# Minibinder substitutions against a Planctomycetia protein

The target is a carboxypeptidase regulatory-like domain-containing protein from Planctomycetia.

Target sequence: MSGRDMNVRMLKWQLNRLGLLLVLPGLVLLPGCADEAWQADTYPAHGTITVNGEPPEGAVVELVASGRSQPDVRNSRPWALVEADGTFALSTYEIGDGAPAGEYDVLIRWPPDASKPSFADRLSGAYSTAEKSPWTFTVKQEENTLPAIEITGAKVQSEERARPPRQAPPGPAVGN

Starting binder: MFEEIIEKLKGMSPADREKFKETLQEKMRKRLGKKADKFFEKAKEELEEYGGGSSEDDEFFYRFFIFMLMQLEKDNQ

Here is the predicted structure of the unmutated complex.
């Protein structure tokens, strides 16, 4: 089974005590659509990726609105982790919901350990910004399959080399 | 909601952001035990050592962090 047992919505979301409190259970007020005024309808979007012929397990695929496209009012960034078999499925507002219709640049970063957030990129930032991305994709109001992404001839860094240079701590005279 | 959390974090002062992270860690500890503490400790170390280099990389890091928490919570059901 895929690791995505998403029932359409992330009802177990209880991430802070700030605002209102618990949006817990039975209080998902949505009548079966994502009805927040700022959210757009989403559509399934899936794909596959290989790097030098191998699945880049744990890579991140991120969609960023292309050009003047505005798929939702906040320019949300649909997001996916690449599975061991090289497949991925986009999430935007909740795990597994797909992406708003619109045009996107496709960004890829490959952290060495998918179980932890990291600044490391085994692809050395080659596809980490819209300016560097060679791929665009239009999400339509239907089920979407991205063209297979096949990165060849890539210099894939070991975990130790994937890290960016250390940053100096903010100095008192510089940071503020 | 994933994007709502990101927007809130972007609008917080550093002190409020730290308090938010502490509160979130406490909630996740109740669900994941020591794994939550390890996850937050590693994220803190990474951010202290490599953060601040660019706002794009920092935003990516926070999105990654929140997405991983949502995934961990989902998997723990």
């Amino acid at each position: 089974m895929s690791g995505r047992d998403m029932n359409v919505r992330m009802l177990k979301w209880q991430l802070n005590r700030l605002g209102l409190l618990l949006v817990l259970p039975g209080l998902v007020l949505l009548p079966g659509c994502a009805d927040e005024a700022w959210q757009a309808d989403t559509y399934p979007a899936h794909g596959t990726i290989t790097v030098n012929g191998e699945p880049p397990e744990g890579a991140v695929v991120e969609l960023v609105a292309s050009g003047r496209s505005q798929p939702d009012v906040r320019n949300s960034r649909p997001w996916a982790l690449v599975e061991a078999d090289g497949t991925f499925a986009l999430s935007t507002y909740e795990i597994g919901d797909g992406a708003p219709a619109g045009e996107y640049d496709v960004l890829i970063r490959w952290p060495p350990d998918a179980s932890k957030p990291s600044f490391a990129d085994r692809l050395s930032g080659a596809y980490s910004t819209a300016e560097k991305s060679p791929w665009t994709f239009t999400v339509k109001q239907e089920e979407n399959t991205l063209p297979a992404i096949e990165i060849t001839g890539a210099k894939v860094q070991s975990e130790e080399r994937a890290r960016p240079p250390r940053q100096a701590p903010p100095g008192p005279a510089v940071g503020n | 909601m994933f994007e709502e959390i990101i927007e809130k974090l972007k609008g917080m002062s550093p002190a409020d952001r730290e308090k938010f992270k502490e509160t979130l860690q406490e909630k996740m500890r109740k669900r994941l035990g020591k794994k939550a503490d390890k996850f937050f400790e590693k994220a803190k170390e990474e951010l202290e050592e490599y953060g601040g280099g660019s706002s794009e990389d920092d935003e990516f890091f926070y999105r990654f962090f929140i997405f991983m928490l949502m995934q961990l919570e989902k998997d723990n059901q």

All structures and binding outcomes here are computed predictions, not measurements.

## F60Y and R63T

Given F60Y and R63T, the model expects greatly diminished binding. In the starting binder, our working design, both positions lie on helix 4. Phe60 rests against target Val60, Trp79 and Arg109, while Arg63 lies against target Trp79 and, despite their shared charge, Arg77. The mutant cannot be placed reliably on the target, and neither substitution can be singled out.

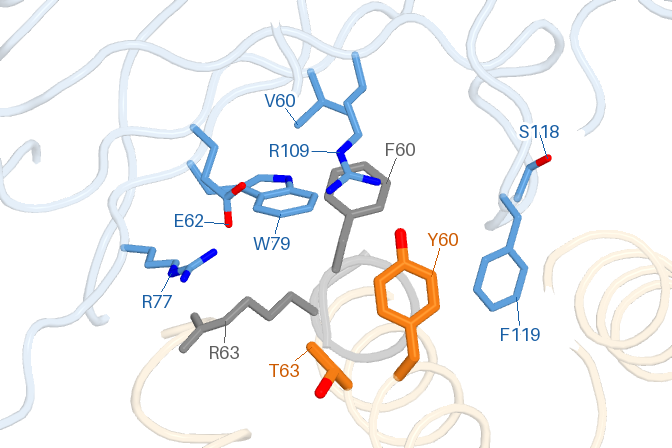
F60Y and R63T overlaid on the earlier pose, with old side chains gray, new ones orange and target residues, including Val60, Arg77, Trp79 and Arg109, blue. Each close-up shows one of several predicted models, with close polar atoms joined by dashes; only those that persist from model to model count as bonds in the text.

## R63Y, M70K and D75S

Together, R63Y, M70K and D75S are likely a major setback. All lie on binder helix 4: Arg63 meets target Arg77 and Trp79, Met70 meets target Ile95, and Asp75 has no lasting partner. Putting a charge beside greasy Ile95 could be costly, but without a dependable pose the cause stays open.

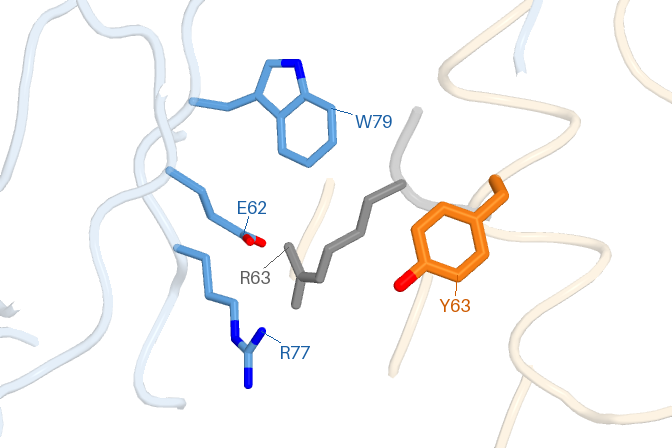
R63Y overlaid on the earlier pose, near target Glu62, Arg77 and Trp79.

## K42R and G52F

Carrying K42R and G52F, the complex is predicted to be far less stable than with the working design. Binder Lys42, on helix 3, only grazes target Lys116, and Gly52, in the following loop, only grazes target Gln167. Such faint contacts do not explain why no convincing pose emerges, though the loop may need glycine's flexibility.

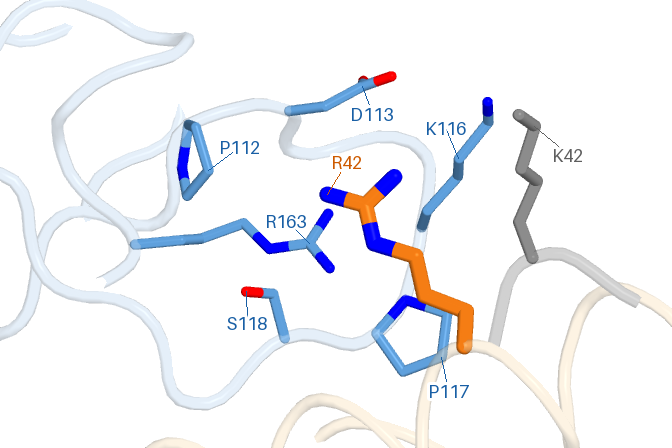
K42R with target Asp113, Lys116, Pro117 and Ser118.

## F60Y

Introduce F60Y alone and you get a steep decline in predicted binding, with no trustworthy pose. Tyrosine adds just a hydroxyl to the ring that sits against target Val60, Trp79 and Arg109. In this binder there may be no room for it, or nothing for it to hydrogen-bond with.

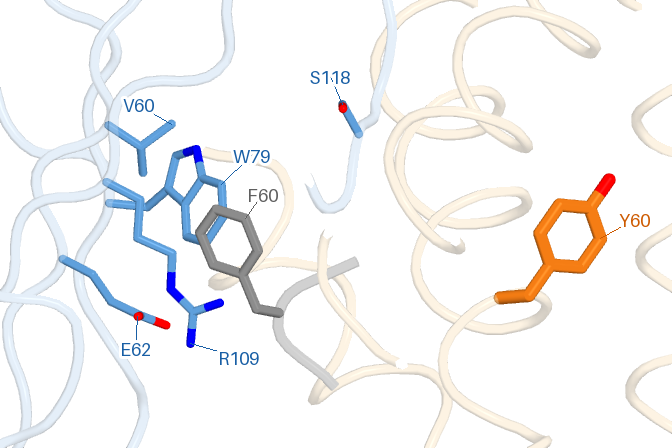
F60Y overlaid on the earlier pose, near target Val60, Trp79 and Arg109.

## M68K

For M68K, the computed verdict is beneficial. Met68, on binder helix 4, leans on target Ser115. Lysine keeps that contact and adds a hydrogen bond to the backbone of target Ala114, suggesting that this loop suits a long side chain with a donor at its tip. The pose shifts, bringing binder Phe2 against target Trp79 and parting binder Phe67 from target Ile95. This mutant becomes the working design.

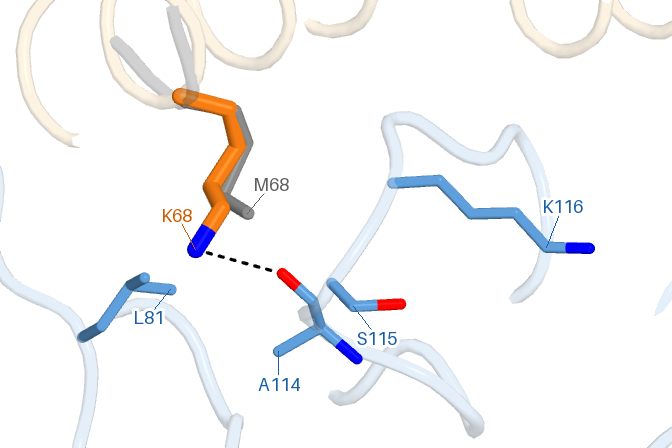
M68K with target Leu81, Ala114, Ser115 and Lys116.

## R29K

Compared with the working design, R29K produces looser predicted binding. Neither residue at this position on binder helix 2 holds a steady target contact. Elsewhere, binder Glu7 loses a salt bridge to target Arg74 and binder Phe2 leaves target Trp79, although binder Glu3 regains a hydrogen bond to the backbone of target Arg77. The effect seems indirect, and Arg29 stays.

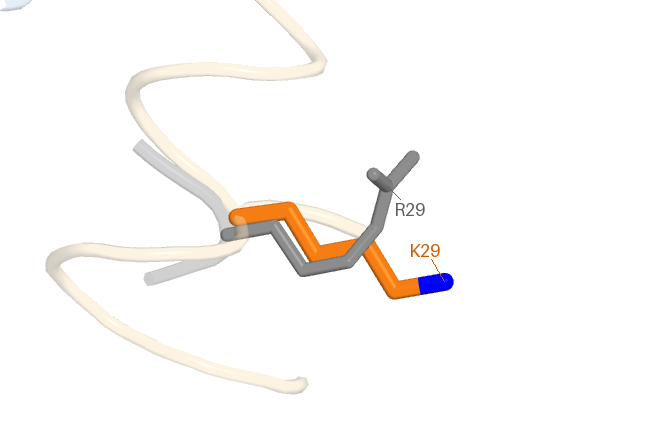
R29K, with the old binder overlaid on the new pose and no target residue near enough to draw.

## F39D and F60D

Given F39D and F60D, the model expects much weaker binding. Binder Phe39, on helix 3, covers target Pro117, and binder Phe60 meets target Val60, Trp79 and Arg109. The mutant's placement is uncertain. Trading both rings for small, charged groups probably strips away nonpolar contact, though their separate costs are unknown.

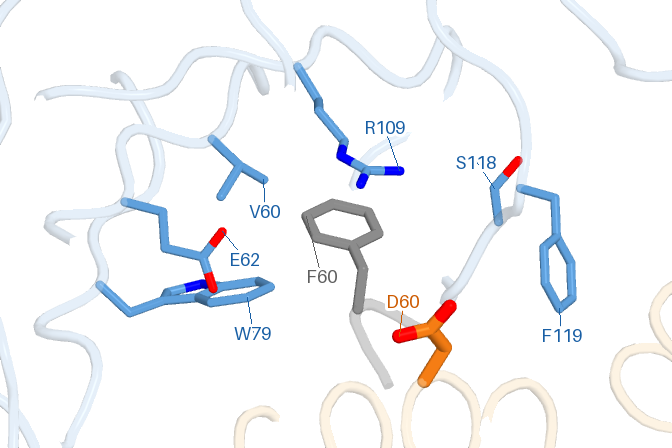
F60D overlaid on the earlier pose, near target Val60, Trp79 and Arg109.

## K38E

K38E is likely an improvement. This position on binder helix 3 has no steady target partner before or after the charge reversal. New contacts appear elsewhere: binder Ile5 and Phe20 meet target Leu22, and binder Lys27 meets target Val23. How the substitution brings this about is unclear, but Glu38 joins the working design.

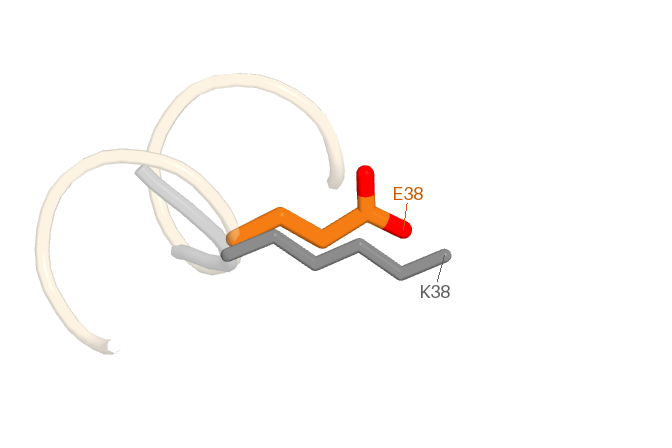
K38E, with the old binder overlaid on the new pose and no target residue near enough to draw.

## G52D and F60Y

With G52D and F60Y, the modelled complex appears far less stable. Binder Asp52 merely brushes target Gln167, as glycine did. In a shifted pose, binder Tyr60 keeps target Arg109 but exchanges Val60 and Trp79 for Pro117 and Ser118, hydrogen-bonding to the Ser118 backbone. Binder helix 1 also loses contacts with target Arg74 and Leu22. A new hydrogen bond need not make up for a displaced ring.

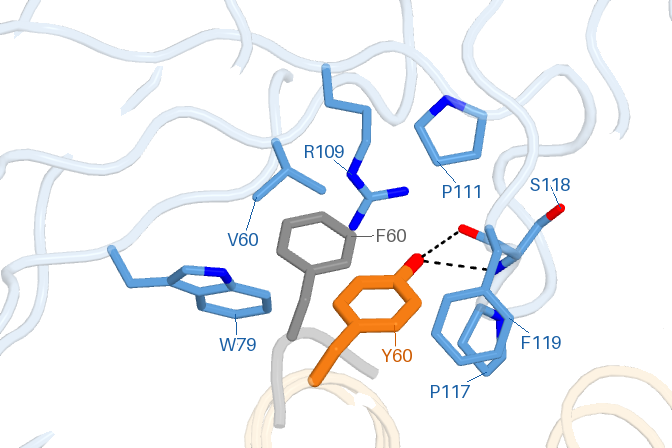
F60Y with target Val60, Trp79, Arg109, Pro117 and Ser118.

## F2I and F67H

Introduce F2I and F67H and predicted binding improves. On binder helix 1, Phe2 touched target Tyr93; Ile2 reaches Tyr93, Glu94 and Ile95 and forms a backbone-to-backbone hydrogen bond with Tyr93. On binder helix 4, His67 keeps target Trp79 but swaps Leu81 and Ile95 for Ser91, a plausible neighbor for a polar ring. The pose shifts, and binder Glu3 gains target Trp38, Thr92 and Tyr93. Both substitutions carry forward, with the credit undivided.

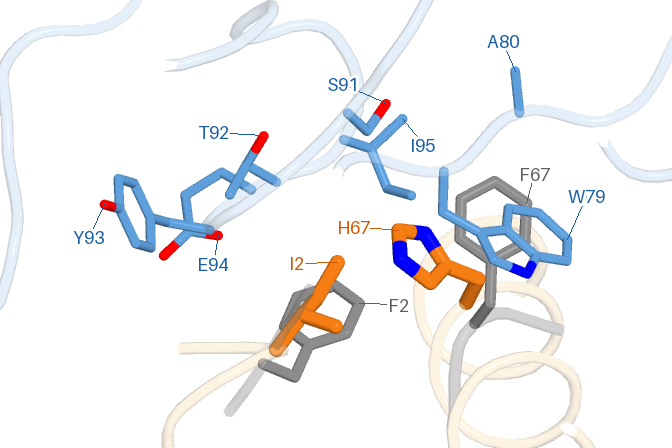
F2I and F67H with target Trp79, Ser91, Tyr93, Glu94 and Ile95.

## F61I

The computed verdict on F61I is strongly detrimental. On binder helix 4, isoleucine touches the same target residues as phenylalanine: Pro117, Ser118 and Phe119. Nearby, binder Phe64 loses target Ser118 and binder Lys68 loses target Ser115. A flat ring probably fits this proline and aromatic surface better than a branched chain, even with identical partners.

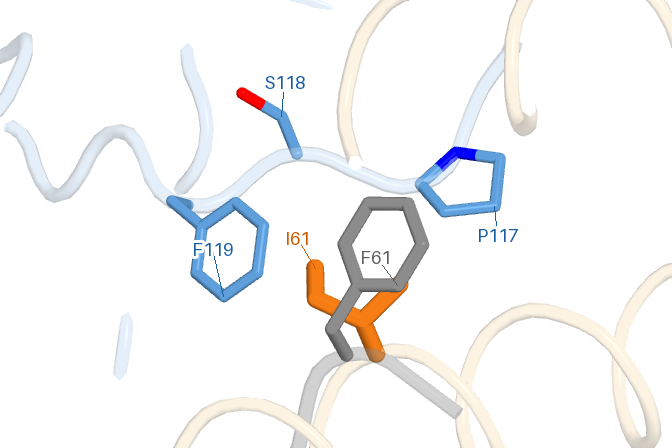
F61I with target Pro117, Ser118 and Phe119.

## F60Y and F64A

Against the working design, F60Y with F64A produces tighter predicted binding. Binder Tyr60 retains Phe60's partners, target Val60 and Arg109. One helical turn along, Phe64 spanned target Val60, Trp79, Pro111 and much of the Ala114 to Ser118 loop; Ala64 touches only Trp79. The binder resettles, with Lys68 reaching target Trp79 and hydrogen-bonding to the backbone of target Lys116.

Since F60Y fared badly whenever Phe64 was present, alanine may make room for the tyrosine. However, F64A is not tested alone, and other positions have changed too. The pair enters the working design.

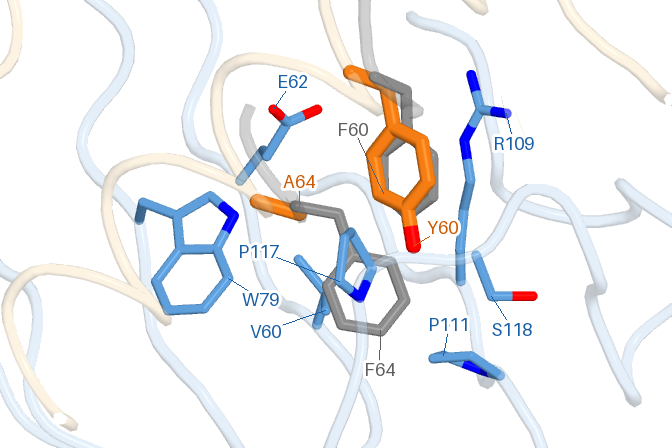
F60Y and F64A with target Val60, Trp79, Arg109, Pro111 and Pro117.

## E56D

Given E56D, the model expects sharply reduced binding. Glu56, on binder helix 4, forms a salt bridge with target Arg77. Aspartate has the same charge but is one carbon shorter and finds no steady partner, so reach appears to matter. The pose also moves, and binder Met1 and Ile2 lose their backbone hydrogen bonds to target Tyr93.

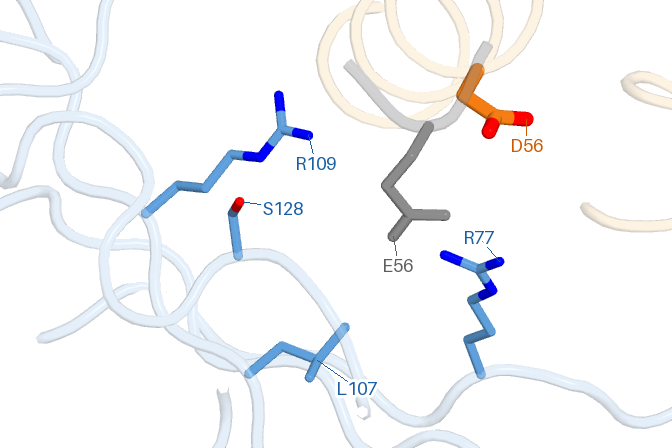
E56D with target Arg77, Leu107, Arg109 and Ser128.

## G52D and E56D

Combining G52D with E56D is likely a severe setback. Binder Gly52 has no steady partner in the working design, while Glu56 pairs with target Arg77. The mutant yields no credible pose. E56D was already costly alone, and the extra acid in the loop offers no rescue.

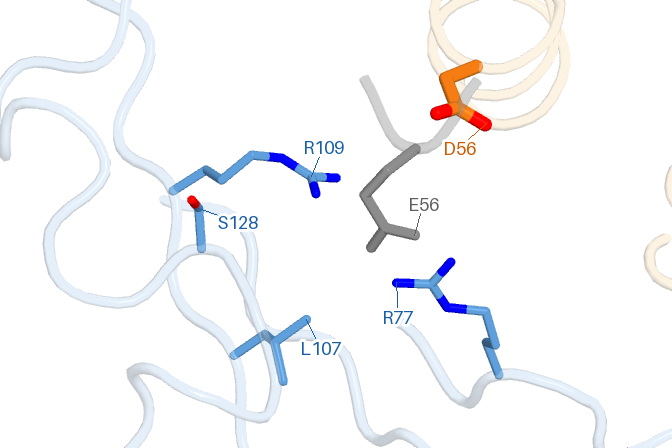
E56D, from the double mutant, with target Arg77, Leu107, Arg109 and Ser128.

## G52D

Carrying only G52D, the modelled complex appears much less stable. Binder Asp52 gains just a glancing touch on target Gln167, while binder Arg63 loses a salt bridge to target Glu62 and binder Ile2 leaves target Ile95. Every mutant replacing Gly52 has fared poorly, perhaps because the loop needs backbone angles that glycine adopts most easily.

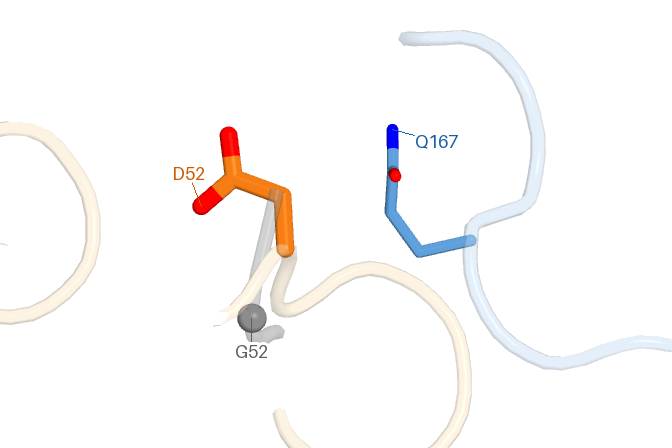
G52D beside target Gln167.

## M1F

Introduce M1F and predicted binding falls steeply. At the binder's N-terminus, Met1 makes a backbone hydrogen bond with target Tyr93, whereas Phe1 hardly reaches that residue. As the pose shifts, binder Ile2 loses its own hydrogen bond to target Tyr93 and its contacts with Tyr93 and Glu94. The rigid ring may keep the terminus from lying along this loop.

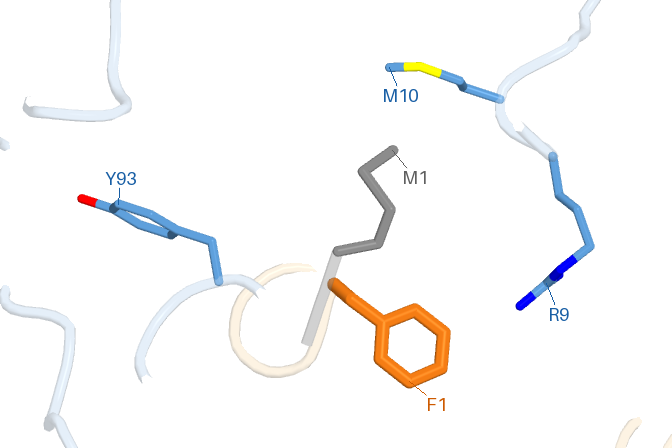
M1F with target Arg9, Met10 and Tyr93.

## K21L, E49W and D58R

For K21L, E49W and D58R together, the computed verdict is favorable. Binder position 21, on helix 2, stays without a steady partner, and position 58, on helix 4, still only skims target Phe119. On binder helix 3, Glu49 lay against target Arg166. Trp49 contacts both Arg163 and Arg166, hydrogen-bonds to the Pro164 backbone and pairs its own backbone with that of Gln167. Tryptophan's broad ring suits arginine neighbors, though its contribution is not isolated.

In the shifted pose, binder Pro14 gains target Pro169 and binder Phe39 gains target Lys116. The backbone hydrogen bonds to target Tyr93 disappear, so they seem dispensable here. All three substitutions carry forward.

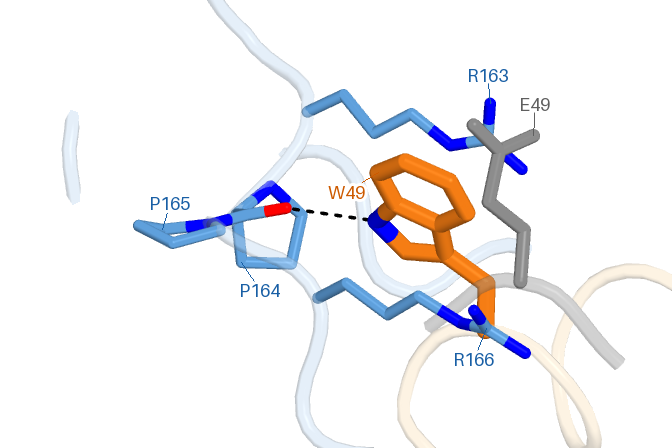
E49W with target Arg163, Pro164, Pro165 and Arg166.

## E48A, W49E and F61V

Relative to the working design, E48A, W49E and F61V produce far looser predicted binding. Binder Ala48 gives up faint contacts with target Arg166, Ala168 and Pro169. Binder Glu49 loses the tryptophan's hydrogen bonds and only grazes target Arg166. Binder Val61 keeps target Phe119 but loses Pro117 and Ser118, and the pose shifts. Losing either ring could be costly, and F61I already points to position 61.

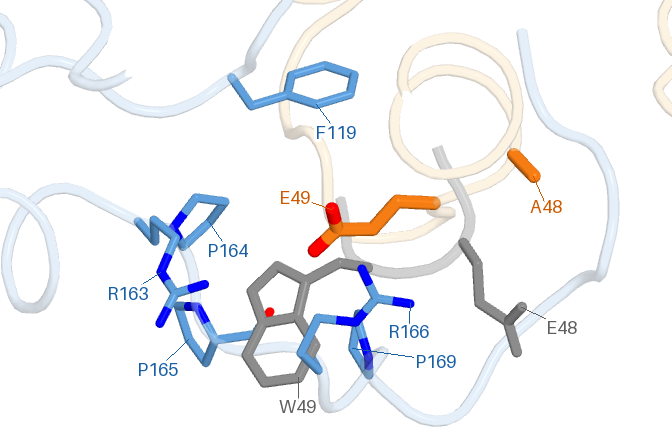
W49E and E48A with target Phe119, Arg163, Pro164, Arg166 and Pro169.

## The final design

The best design overall carries F2I, K21L, K38E, E49W, D58R, F60Y, F64A, F67H and M68K. It is predicted to bind far better than the starting binder, and its interface is modelled with confidence.

Final binder: MIEEIIEKLKGMSPADREKFLETLQEKMRKRLGKKADEFFEKAKEELEWYGGGSSEDREYFYRAFIHKLMQLEKDNQ

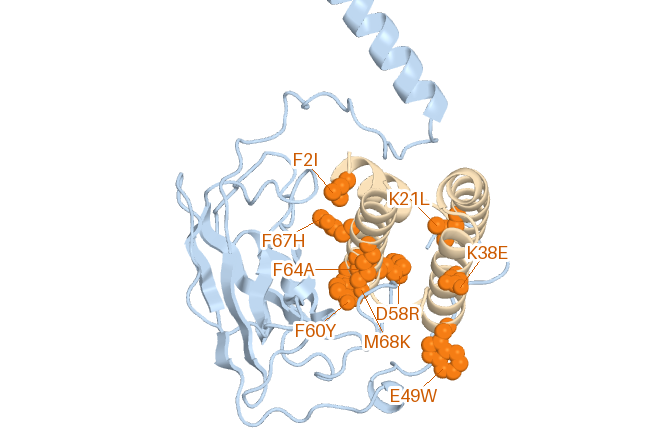
The final complex, with the target pale blue, the binder pale orange and side chains that differ from the start as orange spheres.

## What this target wants from a binder

The predictions favor an interface built on binder helices 3 and 4. Target Pro117 to Phe119 suits aromatic and nonpolar partners: binder Phe61 above all, supported by Phe39, Leu47, Tyr50 and Phe65. Against target Val60 and Arg109, they favor a ring at binder position 60, with tyrosine succeeding only alongside Ala64. Binder His67 beside target Trp79, Ile2 beside target Tyr93 and Trp49 beside target Arg163 and Arg166 also fit, though each arrived with other substitutions.

Around this core, the predictions favor polar side chains with enough reach: binder Glu56 for target Arg77, and binder Lys68 for the backbone of the target loop around Ala114. Binder Asp57 and Arg63 add salt bridges to target Arg109 and Glu62, respectively. Away from the interface, Arg29 and Glu38 are preferred to lysine for reasons that remain unclear.

In the binder, the predictions argue against replacing Gly52, shortening Glu56, putting a branched side chain at position 61 or phenylalanine at position 1, and placing Tyr60 next to Phe64.